The target is a permease of the LptF/LptG family from Gammaproteobacteria, possibly a single domain of it. The binder, an antibody Fv, sits on a patch of strands and neighboring loops.

Target sequence: MWHRQGDEYIHINAVQPGGKLTGVTRYVFDDQQRLLRSSFAQQALYQDGYWLLEDVVYTDLQERSTSTAQASSERWDVEISPQ

Starting Fv: VH: EVQLVESGGGLIQPGGSLRLSCAASGLTSGYPLMSWVRQAPGKGLEWVSVIITPPDTFYADSVKGRFTISRDNSKNTLYLQMNSLRAEDTAVYYCARQRGYLGSWGQGTLVTVSS VL: DIQMTQSPSSLSASVGDRVTITCQASQDISDYLNWYQQKPGKAPKLLIYDADKLQTGVPSRFSGSGSGTDFTFTISSLQPEDIATYYCQQDDDLEITFGQGTRLEIK

This is the structural model for those sequences.
């Protein structure tokens, strides 16, 4: 399942009832459509008006280098209905 | 200016394999989106595959499991490995730089799958 | 899969005519729709992106409009060099799809 919001493309492995997404990949592009960051979250849980991404791994892409980071959770303001 | 040149097309028997190449020049460094689009003779355009980063690749259902897109950024070259070819894979294959839209296209390379 | 349906499949028009081609998406794609021109034996060329934005170097007689599911491509005054097949393409997702094409001929 794909969702697009501006220059960000989101791929979701599974949509589950009760406001849960499984396997959320986010691709963030610059104004020349080069990939700046990709991230993978094990799941996203709908909160009251936003999504909470859980167990997130980020890959930041630079011209000469690539770096990684992690977060146990991240607030995600995206226009995806929990339904 | 981005320039894309495809090569590797030809005549192949059903069940055969081919690898297409797309030599790119004028691309900025980094990970631009690159895709393959095909057009059967007298038919419309059909998207085949896109590569974002290895292993992040996506395929049309018609080629999934048979085709593999890849890139070698040190050579500025995009590849399409085509296995288990079928008659319906006969087409001109274009590589394109994707920006959401497809702004730069190669000239195409013809693949004919026939006994 | 987002299916794109173009109408008409082909049309014939005279030089100077206003030409309109429509494209319908199987779901709401916002304004994430592009238009291409393909002349015989050539690769497609982008004309319009994001429904209504003219690509650099494209003549102003070409225009686009629409949002959601219904989109229109217009040539305000047809020229002889506009003989081509025209395609719409959605980019609401990275697995893009094309319309089946509209073949335009000069009477």
């Amino acid at each position: 399942m794909w969702h697009r919001q501006g220059d960000e493309y989101i791929h979701i492995n599974a949509v589950q009832p009760g406001g849960k997404l499984t396997g959320v990949t986010r691709y963030v592009f610059d104004d020349q459509q080069r990939l700046l960051r990709s991230s993978f979250a094990q799941q996203a849980l709908y909160q009251d008006g936003y999504w909470l991404l859980e167990d997130v791994v980020y890959t930041d892409l630079q011209e000469r280098s690539t770096s990684t980071a992690q977060a146990s959770s991240e607030r995600w303001d995206v226009e995806i209905s929990p339904q | 200016e981005v320039q894309l040149v495809e090569s590797g097309g030809g005549l192949i028997q059903p069940g055969g394999s081919l690898r297409l190449s797309c030599a790119a020049s004028g691309l900025t460094s980094g990970y631009p989106l690159m895709s393959w689009v095909r057009q059967a003779p007298g038919k419309g355009l059909e998207w085949v595959s896109v590569i974002i980063t290895p292993p992040d690749t996506f395929y049309a259902d018609s080629v999934k499991g048979r085709f593999t897109i890849s890139r070698d950024n040190s050579k500025n070259t995009l590849y399409l490995q085509m296995n288990s070819l079928r008659a319906e894979d006969t087409a001109v294959y274009y590589c394109a730089r994707q920006r959401g839209y497809l702004g730069s296209w190669g000239q195409g390379t013809l693949v004919t799958v026939s006994s | 899969d987002i299916q794109m349906t173009q109408s008409p499949s082909s049309l014939s028009a005279s030089v100077g005519d206003r030409v309109t081609i429509t494209c319908q998406a199987s779901q709401d794609i916002s304004d994430y729709l592009n238009w291409y021109q393909q002349k015989p034996g050539k690769a497609p060329k982008l004309l319009i992106y994001d429904a209504d934005k003219l690509q650099t170097g494209v003549p102003s007689r070409f225009s686009g409009s629409g949002s959601g599911t219904d989109f229109t491509f217009t040539i305000s005054s047809l020229q002889p060099e506009d003989i081509a097949t025209y395609y719409c393409q959605q980019d609401d997702d990275l697995e893009i799809t094309f319309g089946q094409g509209t073949r335009l001929e000069i009477k």

The strands present Trp2, Arg4, Tyr9, His11, Tyr27, Phe29 and Leu61, and the loops include Asp7, Gln32 to Leu35 and Glu63. Binder residues are marked heavy or light and numbered sequentially along each chain; unmarked residues are the target's. All structures and binding effects here are model predictions, not experimental findings.

Problem: What does heavy p.Phe58Tyr, in CDR-H2, do to the starting design?

Solution: The edit is predicted to be beneficial, and this mutant becomes the current lead. The old ring packs against Trp2 and His11. Tyrosine stays against Trp2 and hydrogen-bonds to Tyr27, so its added hydroxyl probably explains the gain. Light Asp91 also picks up a hydrogen bond to Tyr9.

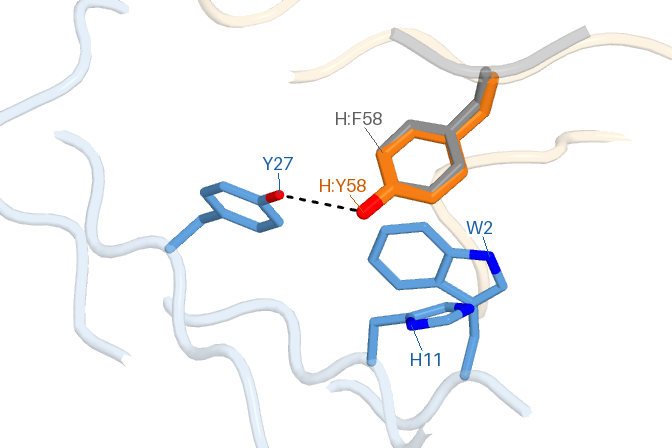
Heavy p.Phe58Tyr near Trp2, His11 and Tyr27, with the old side chain gray, the new one orange and target residues blue. Each close-up shows one of several predicted models, with close polar atoms joined by dashes; only those that persist from model to model count as bonds in the text.

Problem: How does light p.Asp92Tyr, in CDR-L3, compare?

Solution: It is predicted to be neutral, so the current lead stays. Aspartate only grazes the target, whereas tyrosine hydrogen-bonds to His3 and packs against His3 and Arg4. Extra contacts need not bring an advantage.

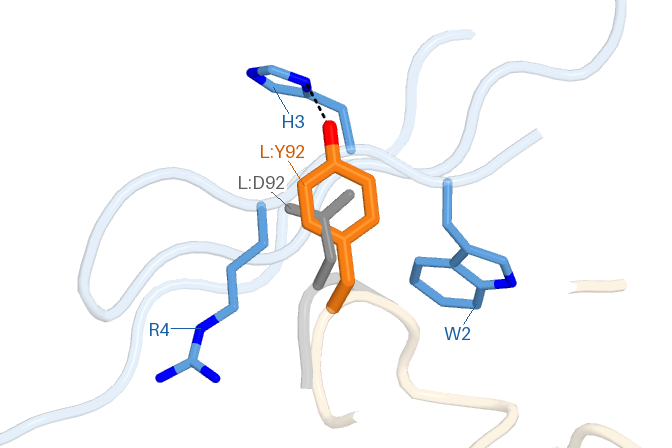
Light p.Asp92Tyr beside Trp2, His3 and Arg4.

Problem: What follows from heavy p.Tyr31His, p.Leu33Phe, p.Asp56Glu and p.Tyr101Phe?

Solution: The set is predicted to be strongly deleterious. Heavy Phe33 extends its packing from Phe29 to Tyr27 and Leu35, but heavy His31 gives up tyrosine's backbone hydrogen bond with Leu35 and its contact with Leu61. Heavy Glu56 stops packing on Tyr27, and heavy Phe101 loses a hydrogen bond to Gln33. These losses may outweigh the new packing.

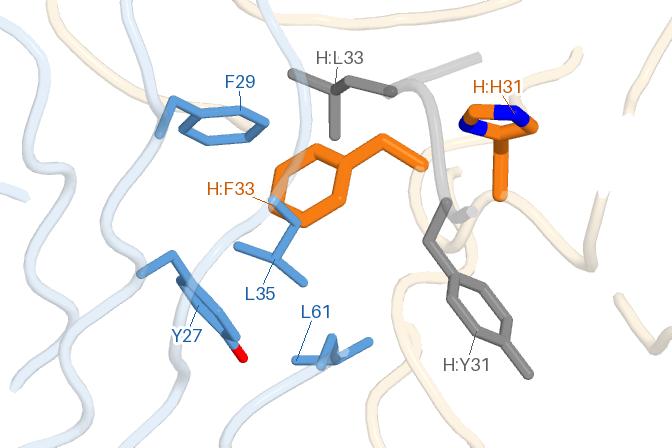
Heavy p.Leu33Phe and p.Tyr31His with Tyr27, Phe29, Leu35 and Leu61.

Problem: What about heavy p.Leu33Tyr, p.Ile52Phe and p.Tyr101Asp with light p.Glu95Asp?

Solution: This mutant is predicted to be very damaging. The new rings both reach Phe29, yet heavy Tyr31 loses its backbone bond with Leu35, perhaps through crowding. The shorter light Asp95 no longer hydrogen-bonds to Trp2.

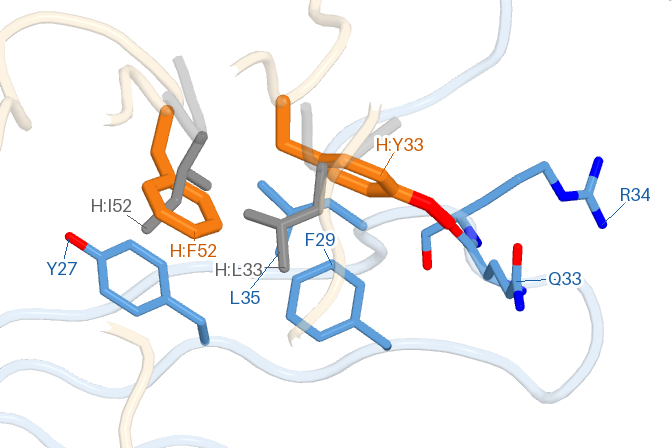
Heavy p.Leu33Tyr and p.Ile52Phe near Tyr27, Phe29 and Leu35.

Problem: How do heavy p.Ser29Asp, p.Tyr31Arg and p.Gly100Phe fare with light p.Asp91His?

Solution: Together they are predicted to be advantageous, and all carry forward in the current lead. The pose shifts. In CDR-H3, where glycine offered a backbone bond to Tyr9, heavy Phe100 packs among Arg4, Asp7, Tyr9, Phe29 and Gln33 and bonds to Gln33 through its backbone. Light His91 gives up the Arg4 salt bridge but hydrogen-bonds to Arg4 and Tyr9. Heavy Asp29 moves from Glu63 to Arg34, and heavy Arg31 retains Leu61. Filling space with a ring plausibly helps, though no edit is tested alone.

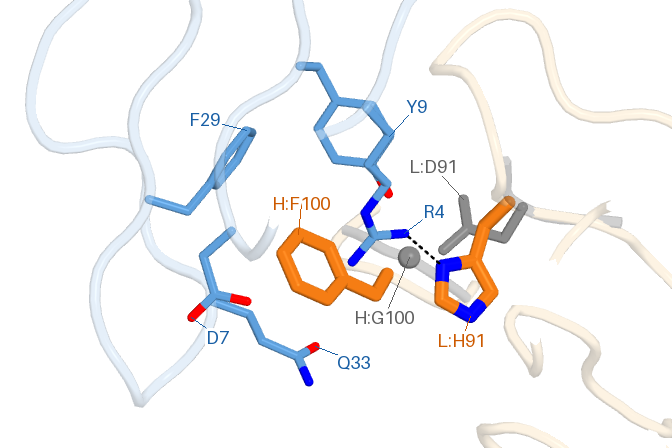
Heavy p.Gly100Phe and light p.Asp91His near Arg4, Tyr9 and Phe29, with the old binder laid onto the new pose.

Problem: What happens with heavy p.Thr53Val, p.Arg99Lys and p.Tyr101Trp plus light p.Leu94Ile?

Solution: A strongly deleterious effect is predicted. Heavy Lys99 lacks arginine's hydrogen bond to the Gln32 backbone, and heavy Phe100 loses its bond to Gln33, suggesting a looser hold on that loop. Light Ile94 misses Tyr27, while heavy Val53 swaps Leu61 for Leu35.

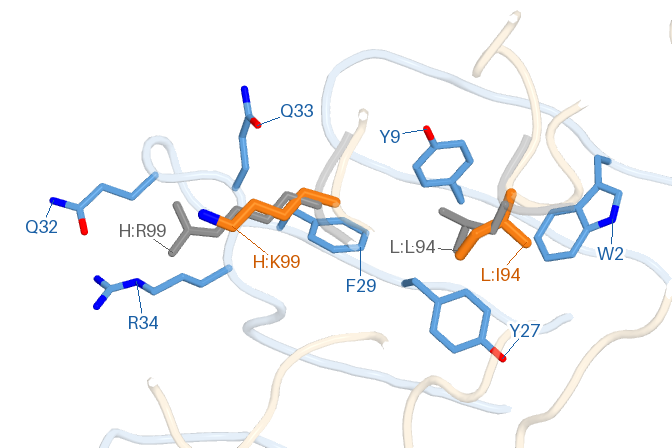
Light p.Leu94Ile and heavy p.Arg99Lys with Trp2, Tyr27, Gln32 and Gln33.

Problem: Where do heavy p.Arg31Lys, p.Ile52Leu, p.Phe100Tyr and p.Tyr101Arg take the design?

Solution: They are predicted to be deleterious. Heavy Lys31 leaves Leu61, and heavy Tyr100 loses the Asp7 contact and the backbone bond to Gln33. Heavy Arg101 bonds to Gln33 instead, apparently without compensating.

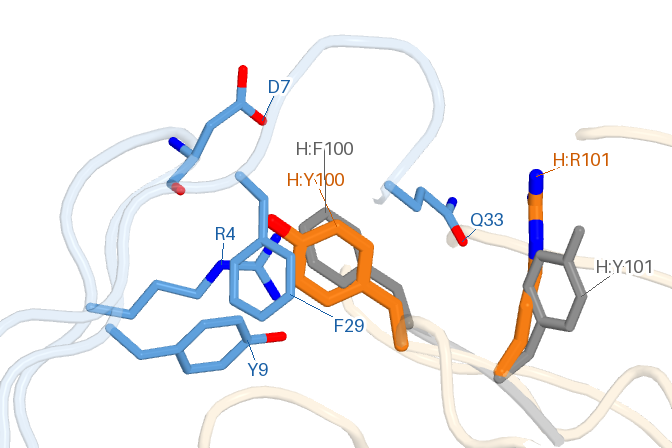
Heavy p.Phe100Tyr and p.Tyr101Arg near Asp7, Phe29 and Gln33.

Problem: What is the effect of heavy p.Asp56Asn, p.Tyr58Trp and p.Phe100Met with light p.His91Phe?

Solution: The combination is predicted to be highly damaging. Light Phe91 keeps its backbone bonds, but its ring cannot replace histidine's side-chain hydrogen bonds to Arg4 and Tyr9. Heavy Trp58 stops packing on Tyr27, and heavy Met100 misses Asp7. The lost polar contacts are one plausible cause.

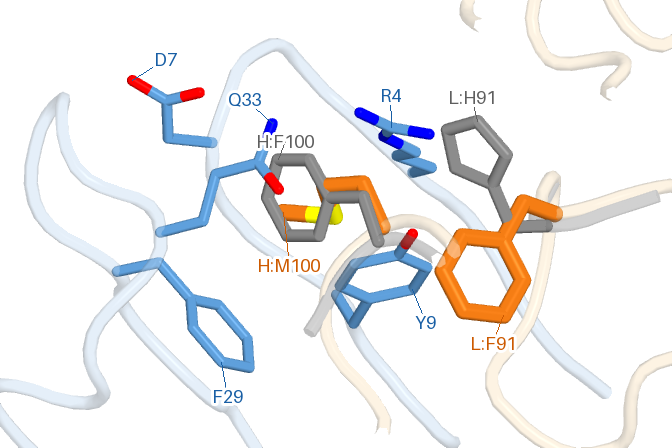
Heavy p.Phe100Met and light p.His91Phe beside Arg4, Asp7 and Tyr9.

Problem: How does the Fv respond to heavy p.Ile52Arg and p.Phe100Met with light p.Asp92Ser and p.Leu94Ile?

Solution: These edits are predicted to be severely deleterious. The model cannot place this mutant reliably, so new contacts offer no explanation. A long, charged arginine may fit poorly where heavy Ile52 lay against Tyr27, but that is conjecture.

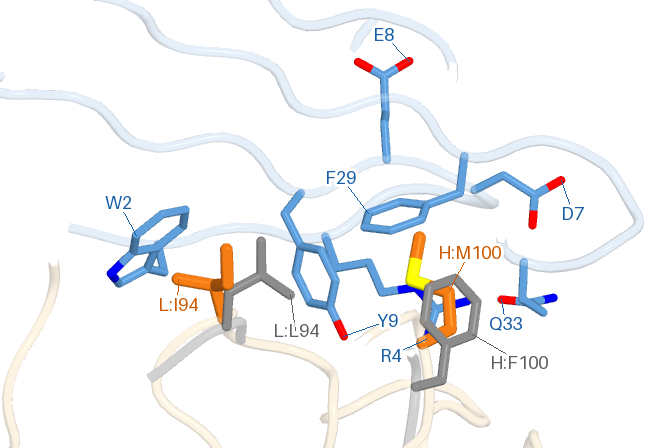
Heavy p.Phe100Met and light p.Leu94Ile with Trp2, Arg4, Tyr9 and Phe29.

Problem: What comes of heavy p.Arg31Lys, p.Asp56Glu and p.Tyr101Arg with light p.Asp92Glu?

Solution: The mutant is predicted to be damaging. Heavy Lys31 and heavy Thr53 both lose Leu61, heavy Glu56 drops the hydrogen bond to Tyr27, and heavy Phe100 drops its bond to Gln33. Keeping a side chain's charge does not guarantee keeping its contacts.

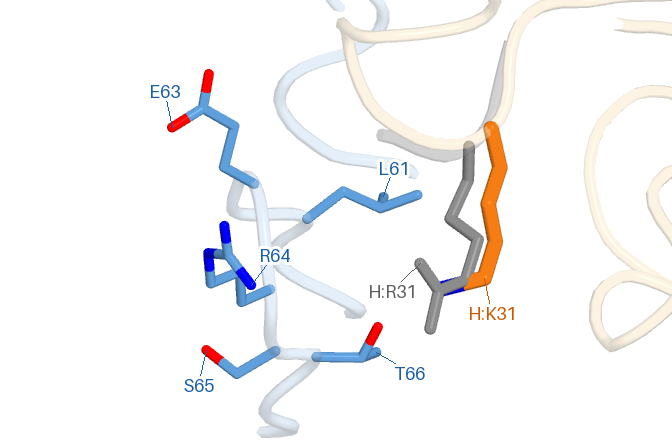
Heavy p.Arg31Lys near Leu61, Glu63 and Thr66.

Problem: What do heavy p.Asp29Leu and p.Tyr101Phe do alongside light p.Leu94Gln and p.Glu95Asn?

Solution: They are predicted to be strongly deleterious. Light Asn95 hardly reaches Trp2, which glutamate both packed against and hydrogen-bonded. Light Gln94 and heavy Tyr58 stop packing on Tyr27, and heavy Leu29 leaves Arg34. A new salt bridge from heavy Arg31 to Asp30 seems too little to offset this.

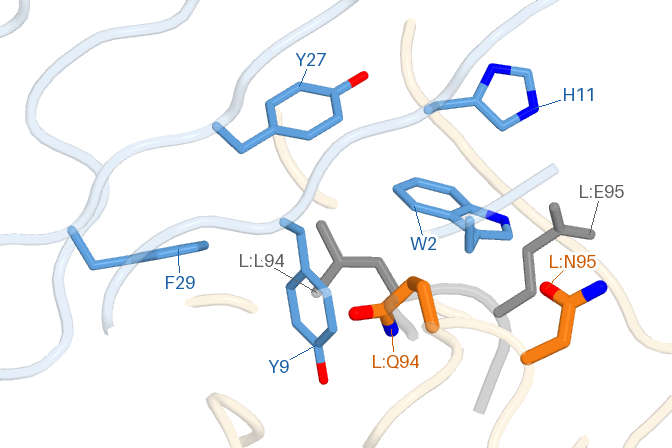
Light p.Leu94Gln and p.Glu95Asn with Trp2, Tyr9 and Tyr27.

Problem: How about heavy p.Gly30Tyr and p.Asp56Tyr with light p.Tyr32Leu and p.Asp92Ser?

Solution: The predicted effect is deleterious. Heavy Tyr30 adds packing on Leu61 and Glu63, but heavy Tyr56 lacks aspartate's hydrogen bond to Tyr27. Light Leu32 still touches Arg4, while light His91 loses its bonds to that arginine, a likely cost.

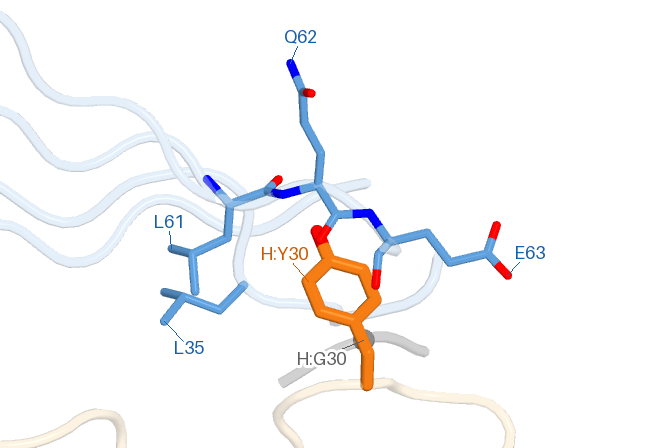
Heavy p.Gly30Tyr beside Leu35, Leu61 and Glu63.

Problem: What results from heavy p.Phe100Arg and p.Tyr101His with light p.Asp92Gln and p.Leu94Trp?

Solution: This set is predicted to be very damaging. Heavy Arg100 forms a salt bridge with Asp7, but it brings positive charge close to Arg4 and abandons the packing on Tyr9 and Phe29, probably a poor trade. Light Trp94 exchanges Tyr27 for Phe29.

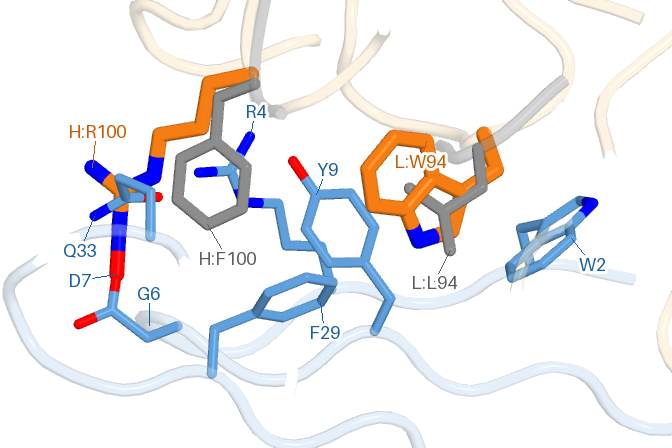
Heavy p.Phe100Arg and light p.Leu94Trp near Arg4, Asp7, Tyr9 and Phe29.

Problem: What do heavy p.Gly30Ile, p.Pro32Asp and p.Ile52Val bring with light p.Asp93Ser?

Solution: The group is predicted to be beneficial, and the current lead now takes on all of it. Where glycine only brushed Glu63, heavy Ile30 forms a backbone hydrogen bond with it and packs along Glu63, Arg64 and Ser65. Light Ser93 adds a hydrogen bond to Trp2, heavy Val52 keeps Tyr27, and heavy Asp32 barely meets Arg34. The gains appear to outweigh new like-charge approaches, heavy Asp29 to Glu63 and heavy Arg31 to Arg34, though credit cannot be divided.

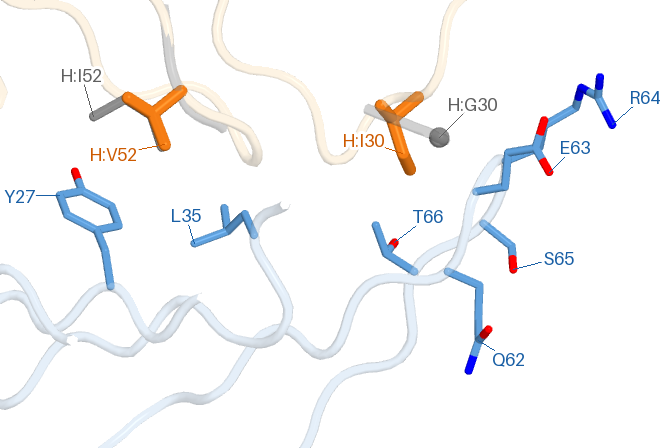
Heavy p.Gly30Ile and p.Ile52Val with Tyr27, Glu63, Arg64 and Ser65.

Problem: How do heavy p.Tyr58Gln and p.Phe100Leu perform with light p.Leu94Trp and p.Glu95Trp?

Solution: They are predicted to be highly deleterious. Heavy Gln58 loses His11 and Tyr27 and scarcely contacts Trp2, while heavy Leu100 retains only Gln33. Light Trp94 adds Phe29, but light Trp95 and light Ser93 make no hydrogen bond to Trp2. The new light-chain rings apparently cannot replace what is lost.

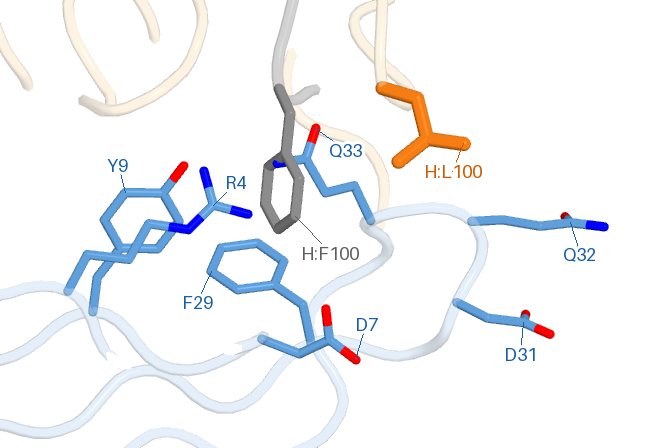
Heavy p.Phe100Leu near Arg4, Tyr9, Phe29 and Gln33.

The best design is therefore the mutant that introduced heavy Ile30. It is predicted to be far better than the start, with a confidently modelled interface.

Its sequence: VH: EVQLVESGGGLIQPGGSLRLSCAASGLTDIRDLMSWVRQAPGKGLEWVSVIVTPPDTYYADSVKGRFTISRDNSKNTLYLQMNSLRAEDTAVYYCARQRFYLGSWGQGTLVTVSS VL: DIQMTQSPSSLSASVGDRVTITCQASQDISDYLNWYQQKPGKAPKLLIYDADKLQTGVPSRFSGSGSGTDFTFTISSLQPEDIATYYCQQHDSLEITFGQGTRLEIK

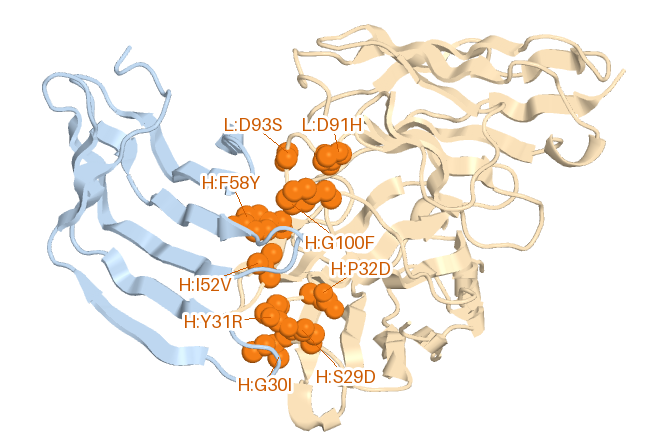
The whole final complex, with the target pale blue, the binder pale orange and side chains that differ from the start as orange spheres.

The predictions favor packing on this target's aromatic strands, secured by hydrogen bonds. Heavy 58 suits tyrosine, for Trp2, His11 and Tyr27; this is the only gain traced to a single edit. Heavy 100 suits phenylalanine among Arg4, Tyr9, Phe29 and Gln33, and light 91 a hydrogen-bonding histidine beside Arg4. Around Trp2, the favored residues are light Ser93, Leu94 and Glu95, and at Tyr27, heavy Val52 and Asp56. The loops are held by heavy Ile30 along Glu63 to Ser65, heavy Arg31 at Leu35 and Leu61, and heavy Arg99 at Gln32.

The predictions argue against rings at heavy 33, positive charge at heavy 100, replacing light Leu94, and swaps that sacrifice hydrogen bonds to Trp2, Arg4, Tyr27 or the Gln32 loop. Each of these warnings comes from combined edits and is tentative for any one position.